The target is restriction endonuclease subunit S from Bacteroidales, possibly a single domain of it.

Target sequence: MSIGIINKLDTPWIFTTHLQQDKWHIKYSELTEICQGGPLVGNLIVNEQKVFSDKSFGGPLLYFNNIVIIPMFIRKFCVTGFMLSAIELSTMRLKLAKGIYDLIYLDSIEENEILFYQDKNRNKLSKLSIDNIRLNLPQKVG

Starting minibinder sequence: NREIIRQAEEIYRFLRDFLRREGSRRYLRELRRYHREFIRVLRRGERDEEVYERFFRILYDVFFDYPGDRRDQRRLRRLIQRLLELVNNQ

The two are predicted to dock like this:
Amino acid sequence: MSIGIINKLDTPWIFTTHLQQDKWHIKYSELTEICQGGPLVGNLIVNEQKVFSDKSFGGPLLYFNNIVIIPMFIRKFCVTGFMLSAIELSTMRLKLAKGIYDLIYLDSIEENEILFYQDKNRNKLSKLSIDNIRLNLPQKVG
Amino acid sequence: NREIIRQAEEIYRFLRDFLRREGSRRYLRELRRYHREFIRVLRRGERDEEVYERFFRILYDVFFDYPGDRRDQRRLRRLIQRLLELVNNQ
């Protein structure tokens, strides 16, 4: 299984902010820079309803089978960065992978691995097993 | 494609003037070349992913290496965002 970002020209700094995937209309709202010149984060709206309103999400995202893989921005007491997250749209359940990164620049899902870069120049490729987010992936499609 | 060409030309003029002030000869040469190829593909009604990728790559590289002051940076981001949306809605 190989799933890429929907619009290959997207970056965490400039990305498509409204997407239609299956029955889901996914939008970002109230986008702001995490720092001057930094990646954008904002609230997520799904089918005209703001979801997880206490969370900030970056882009671009990955979509497959009613699941969104998306960076979630964390700025708390001693911690600032992104966590890799998954949203199961049919149930609106949010799941987080362990690990906080200065940047999550999503690339693709290959087999059972989520591929992402940790830097703007795409030099530091990282992999994270989907099992770390406890997703129910389709075993085989066709 | 008329609106995409207009938007790309607005970005090109903005960056050309900016890069001349910064004295960046390499970026100016690459910008001119990739912009020309991008416009040519659009006028022919073609969609060439490599040409699109090269043009957006130079826009992003300039944005990162030469952000300008705060006003310029925000304007450049908005201009590229609009172009991206137009291209993705083809």

All structures and binding effects described here were inferred by computation rather than observed in experiments.

## Variant 1: Q73Y

Q73Y was predicted to be tolerated, with no real gain or loss. Gln73, on the binder's fourth helix, had only grazed target residues Gln36 and Gly37. Tyrosine rested against Gly37, and binder Arg70 picked up a contact with Gln36. This edge of the interface apparently had room for a ring but offered it little. The starting design remained the parent sequence.

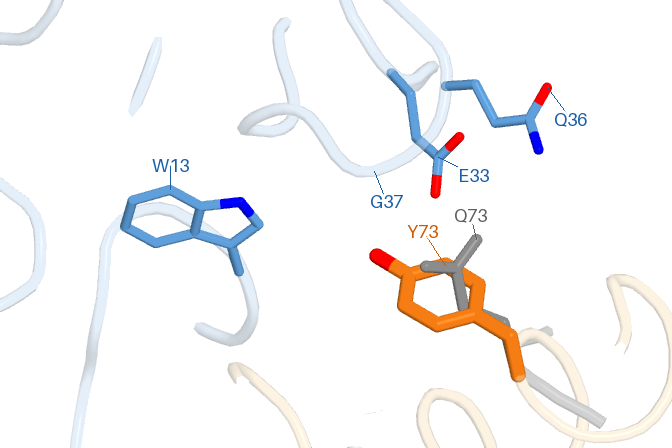
Q73Y near target Trp13, Glu33, Gln36 and Gly37, with the old side chain gray, the new one orange and target residues blue. These views use one predicted model apiece and draw its polar contacts as dashes; the text counts only contacts that most of the models share.

## Variant 2: Q73M/R77M

With Q73M/R77M, the modelled interaction got much weaker. Binder Arg77, also on helix 4, had formed a salt bridge with target Glu33, hydrogen-bonded to the backbone of Trp13 and Gly38, and lain against Ile14 and Leu40. Methionine, which has neither arginine's charge nor its hydrogen-bond donors, kept only the Ile14 contact. Met73 made no lasting contact. Losing the arginine was the likelier cause, although the replacements were not separated. Neither was kept.

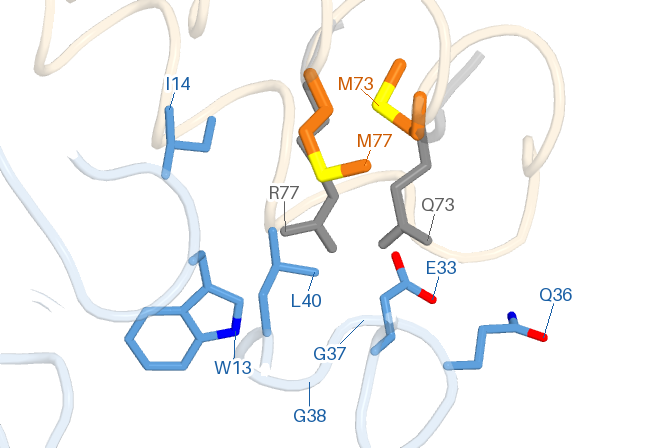
Q73M/R77M with target Trp13, Ile14, Glu33, Gly38 and Leu40.

## Variant 3: N88A

The predicted effect of N88A was positive. Near the end of helix 4, Asn88 had touched target Asn7 and hydrogen-bonded to Thr16. Alanine hardly reached either, but binder Leu84 gained a contact with Thr16. A small, helix-favoring residue may have let this end settle better, and an exposed hydrogen bond is often worth little because water competes for it. This variant became the parent sequence.

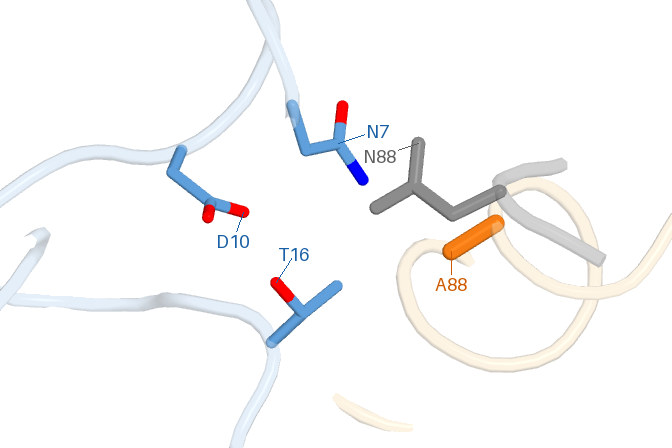
N88A beside target Asn7, Asp10 and Thr16.

## Variant 4: Q81Y

Q81Y was predicted to be damaging. Binder Gln81, on helix 4, had leaned on target Ile14 and hydrogen-bonded to the backbone of Phe15. Tyrosine kept the Ile14 contact and both touched and hydrogen-bonded to Thr17, but gave up the backbone bond. The new contacts may not have repaid that loss or the cost of fitting a rigid ring. Gln81 stayed.

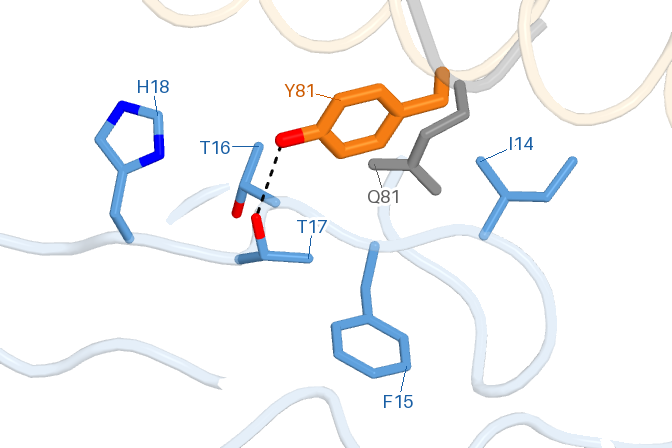
Q81Y alongside target Ile14, Phe15 and Thr17.

## Variant 5: R82E/E85Q

The modelled interaction got stronger with R82E/E85Q, both on helix 4. Binder position 82 had no consistent target contact before or after. Glu85 had merely brushed target Thr17, whereas Gln85 hydrogen-bonded to the backbone of Thr17 and His18 and lay against His18, a strand residue. Elsewhere, binder Phe63 moved from Trp13 to Ile14, and Ala88 touched Thr16.

An amide can donate hydrogen bonds as well as accept them, which a charged carboxylate cannot. That made Gln85 a plausible source of the gain, though it was not tested alone. Both replacements entered the parent sequence.

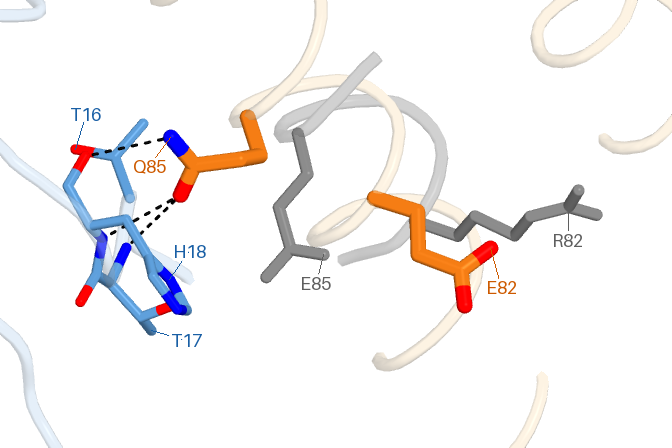
R82E/E85Q with target Thr16, Thr17 and His18.

## Variant 6: F64D/D72F

F64D/D72F was predicted to be advantageous. On binder helix 3, Phe64 had rested against target Trp13 and Lys120, and aspartate exchanged those contacts for a salt bridge with Lys120. Position 72, on helix 4, stayed clear of the target. Binder Gln81 also shifted from Ile14 to Thr17, and Ala88 lost its hold on Thr16. An acid suits a neighboring lysine, but Phe72 could have acted through the binder's own structure, so neither could take sole credit. The pair was carried forward.

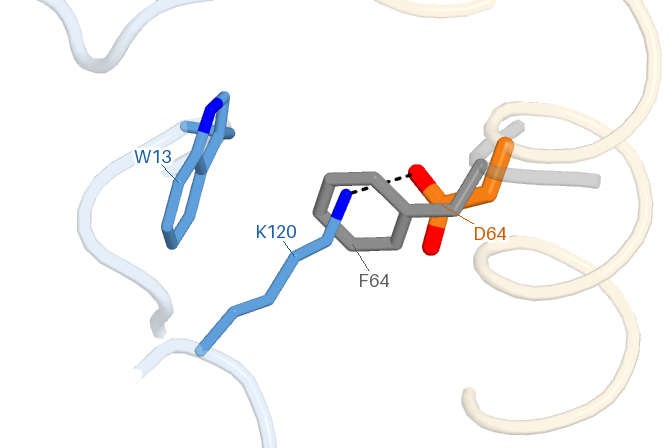
F64D next to target Trp13 and Lys120.

## Variant 7: I80Q

I80Q had a strongly negative predicted effect. Ile80, on binder helix 4, had packed against target Ile14, and with glutamine the binder could no longer be placed reliably on the target. A polar amide was probably a poor partner for that hydrocarbon side chain, and it may also have unsettled the binder's helices. The parent sequence kept Ile80.

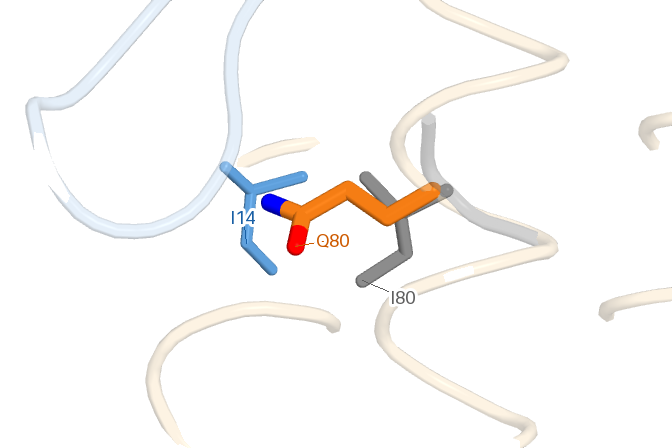
I80Q near target Ile14, with the variant laid onto the earlier design's pose.

## Variant 8: Y52L/R77N

Y52L/R77N was predicted to be severely damaging. Tyr52, on binder helix 3, had covered target Leu9, while Arg77 had linked Trp13, Ile14, Glu33 and Leu40. No dependable binding arrangement emerged, so the new contacts could not be read. Asparagine is too short and uncharged to reproduce arginine's salt bridge, although the smaller side chain at 52 may have contributed too. The variant was dropped.

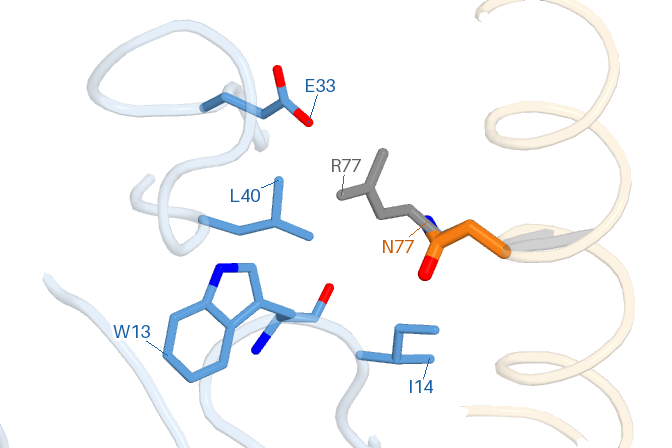
R77N among target Trp13, Ile14, Glu33 and Leu40, overlaid on the earlier design's pose.

## Variant 9: L84Q

After L84Q, the modelled interaction got far weaker. Leu84, on binder helix 4, had nestled among target Leu9, Ile14 and Phe15. Glutamine still touched the latter two and added hydrogen bonds to their backbone and to Asp10, but it lost Leu9. Binder Gln81 and Gln85 also lost interactions with Thr17, and binder Arg57 came near the like-charged target Arg122. Extra hydrogen bonds apparently could not replace a good nonpolar fit. Leucine was retained.

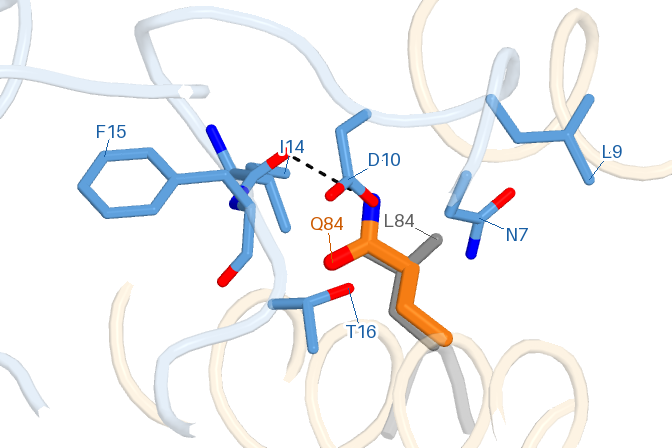
L84Q with target Leu9, Asp10, Ile14 and Phe15.

## Variant 10: L84H

The predicted effect of L84H was strongly negative. Where binder Leu84 had fitted against target Leu9, Ile14 and Phe15, histidine left the placement of the whole binder uncertain. Its flat, polar ring probably matched neither the shape nor the oily character of this patch. The parent sequence was unchanged.

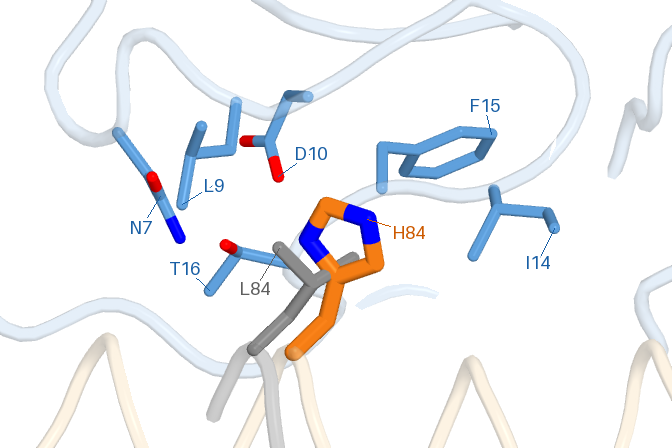
L84H beside target Leu9, Ile14 and Phe15.

## Variant 11: R70P/A88E

R70P/A88E made the modelled interaction much weaker. Binder Arg70 had formed a salt bridge with target Glu33 and touched Gln36, and proline did neither. The binder also shifted, with Glu88 forming salt bridges to target Lys55 and Lys76 and touching Ile74, away from Ala88's former neighbors Asn7 and Thr16. Those new charge pairs therefore belonged to a different arrangement. Either replacement might have prompted the move, and neither was adopted.

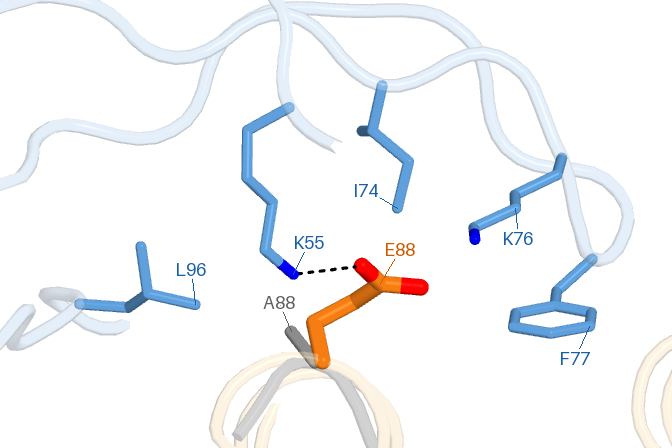
A88E near target Lys55, Ile74 and Lys76, with the old binder laid onto the new pose.

## Variant 12: F56M/I80F

For F56M/I80F, the predicted effect was large and negative. Binder Phe56 on helix 3 had packed against target Leu9, and Ile80 against Ile14. Both positions stayed nonpolar, yet the variant had no trustworthy position on the target. Shape therefore seemed to matter as well as hydrophobicity, though the fault could have lain with the flexible methionine, the bulkier phenylalanine or both. The variant was set aside.

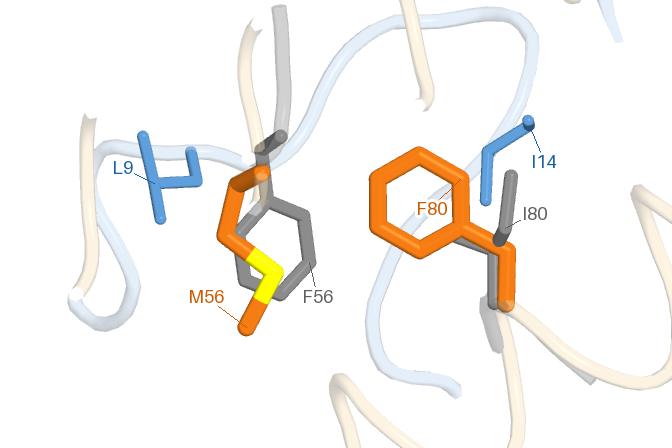
F56M/I80F with target Leu9 and Ile14.

## Variant 13: Q81Y

Q81Y, now made in the updated parent sequence, was predicted to be highly damaging. Binder Gln81 had been resting on target Thr17, but tyrosine lay against Ile14, Phe15 and Leu40. Meanwhile, binder Gln85 lost its hydrogen bond to the Thr17 backbone and its packing against His18. The ring may have disturbed a neighbor that the parent of variant 4 did not yet have, which would fit the larger penalty. Gln81 stayed again.

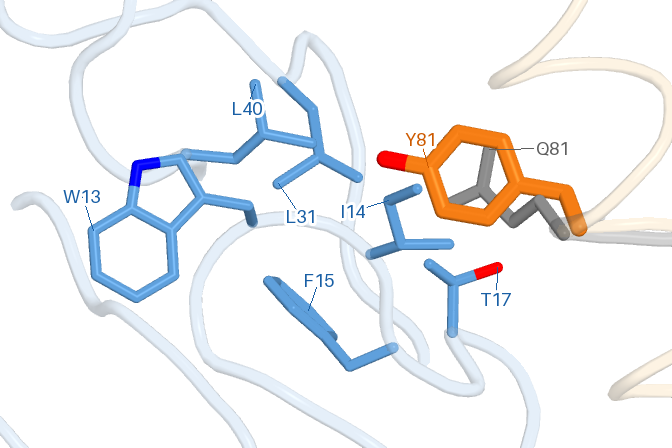
Q81Y among target Ile14, Phe15, Thr17 and Leu40.

## Variant 14: L84M/Q85S

The modelled interaction got weaker with L84M/Q85S. Binder Met84 preserved leucine's contacts with target Leu9, Ile14 and Phe15 and reached Asp10, but its backbone no longer hydrogen-bonded to Asn7. Ser85 kept glutamine's interactions with Thr17 and His18 and added a hydrogen bond to Thr17. Farther off, binder Glu49 paired with target Lys8, while Tyr52 lost Leu9 and Asp64 lost Lys120. Staying nonpolar at 84 may explain why the penalty was milder than with glutamine or histidine. The pair was not kept.

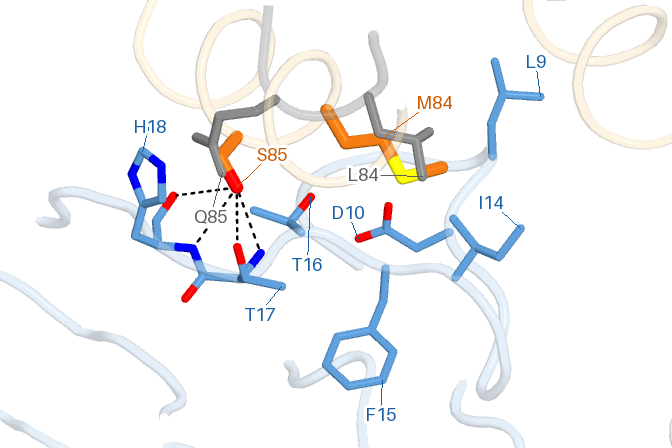
L84M/Q85S with target Leu9, Ile14, Phe15, Thr17 and His18.

## Variant 15: D64Y

D64Y was predicted to be very damaging. Binder Asp64's salt bridge with target Lys120 gave way to tyrosine packing against Trp13 and Lys120. The lost charge pair was one possible reason, but phenylalanine had made the same contacts in earlier parent sequences, and the contacts alone did not explain so large a drop. Asp64 was retained.

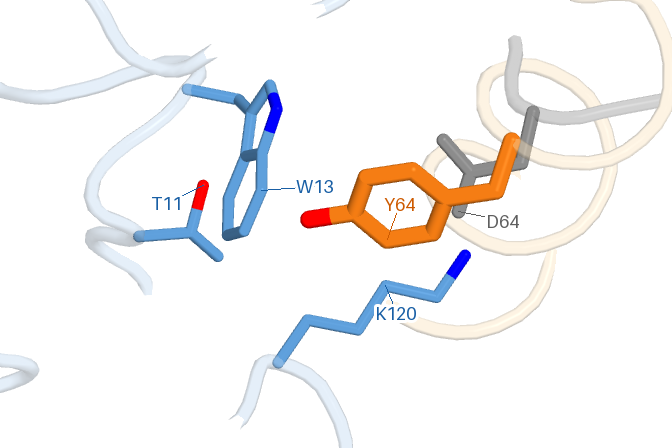
D64Y beside target Thr11, Trp13 and Lys120.

## Variant 16: D64F/Y66N

D64F/Y66N was predicted to be tolerated, leaving the modelled interaction about the same. Binder Phe64 again lay against target Trp13 and Lys120, while loop position 66 had no regular target contact with either side chain. Unless Asn66 compensated, the salt bridge was dispensable, which cautioned against crediting Asp64 for variant 6. It also hinted that tyrosine's problem was its hydroxyl group rather than its ring. The parent sequence stayed as it was.

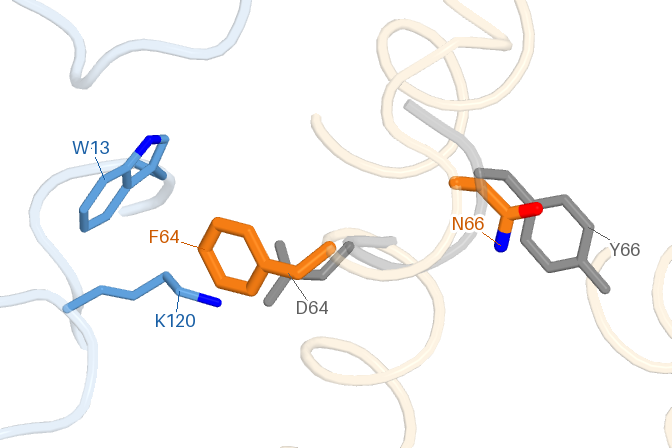
D64F/Y66N with target Trp13 and Lys120.

## Variant 17: Y60A/F63M

With Y60A/F63M, both on helix 3, the modelled interaction got far weaker. Binder Tyr60 had hydrogen-bonded to the backbone of target Leu9 and packed against Thr11 and Ile14. Alanine lost all of this, whereas Met63 maintained phenylalanine's contact with Ile14. Binder Arg70 also lost its salt bridge to Glu33. Removing the tyrosine, which combined a broad ring with a polar tip, was probably the greater harm. Neither replacement was carried forward.

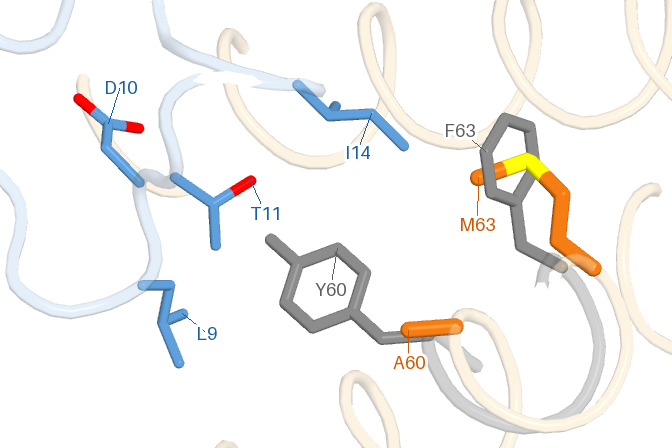
Y60A/F63M near target Leu9, Thr11 and Ile14.

## Variant 18: E53M/R77D

E53M/R77D had a strongly negative predicted effect. Glu53, on binder helix 3, had scarcely reached target Leu9, while Arg77 had paired with Glu33 and engaged Trp13, Ile14 and Leu40. The variant yielded no credible complex. Aspartate would put a short, negative side chain near an acidic partner, making it the likelier cause, although Met53 was never tested separately. The variant was dropped.

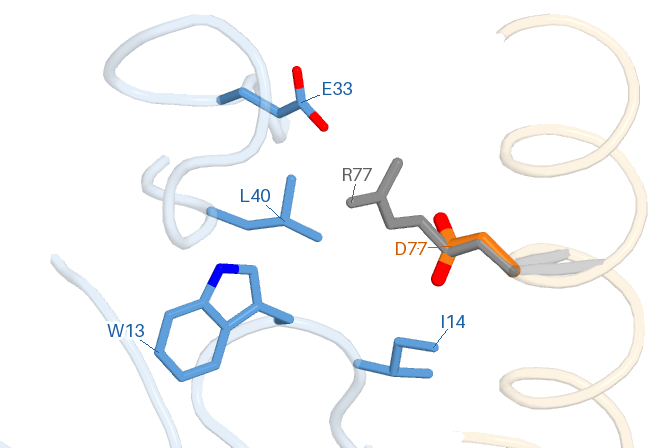
R77D among target Trp13, Ile14, Glu33 and Leu40, superimposed on the earlier design's pose.

## The final design and the target's preferences

The best design was variant 6, carrying F64D/D72F/R82E/E85Q/N88A. Its modelled interaction was much stronger than the starting design's, and its interface was predicted with confidence.

Final sequence: NREIIRQAEEIYRFLRDFLRREGSRRYLRELRRYHREFIRVLRRGERDEEVYERFFRILYDVFDDYPGDRRFQRRLRRLIQELLQLVANQ

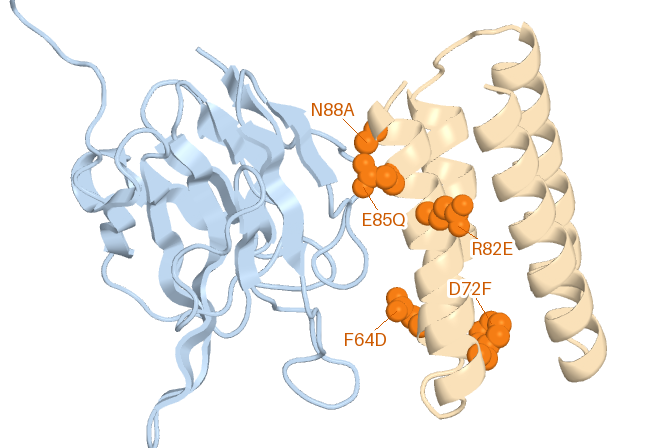
The final complex, with the target pale blue, the binder pale orange and side chains that differ from the start as orange spheres.

The predictions favored a close nonpolar fit from binder helices 3 and 4 around target loop residues Leu9, Ile14 and Phe15. Binder Leu84 and Ile80 had the clearest support from single replacements. Tyr52, Phe56, Tyr60 and Phe63 completed this surface, with Tyr60 also bonding to the target backbone, though these were only changed in pairs.

Around that center, the predictions favored long, positive side chains at binder 77 and 70 facing target Glu33, glutamine at 81, a neutral hydrogen-bonding residue such as glutamine at 85 for the Thr17 and His18 backbone, and a small residue at 88. Position 64 accepted aspartate or phenylalanine beside target Lys120. They argued against polar residues at 80 or 84, tyrosine at 64 or 81, and combinations that removed Arg77, Arg70 or Tyr60.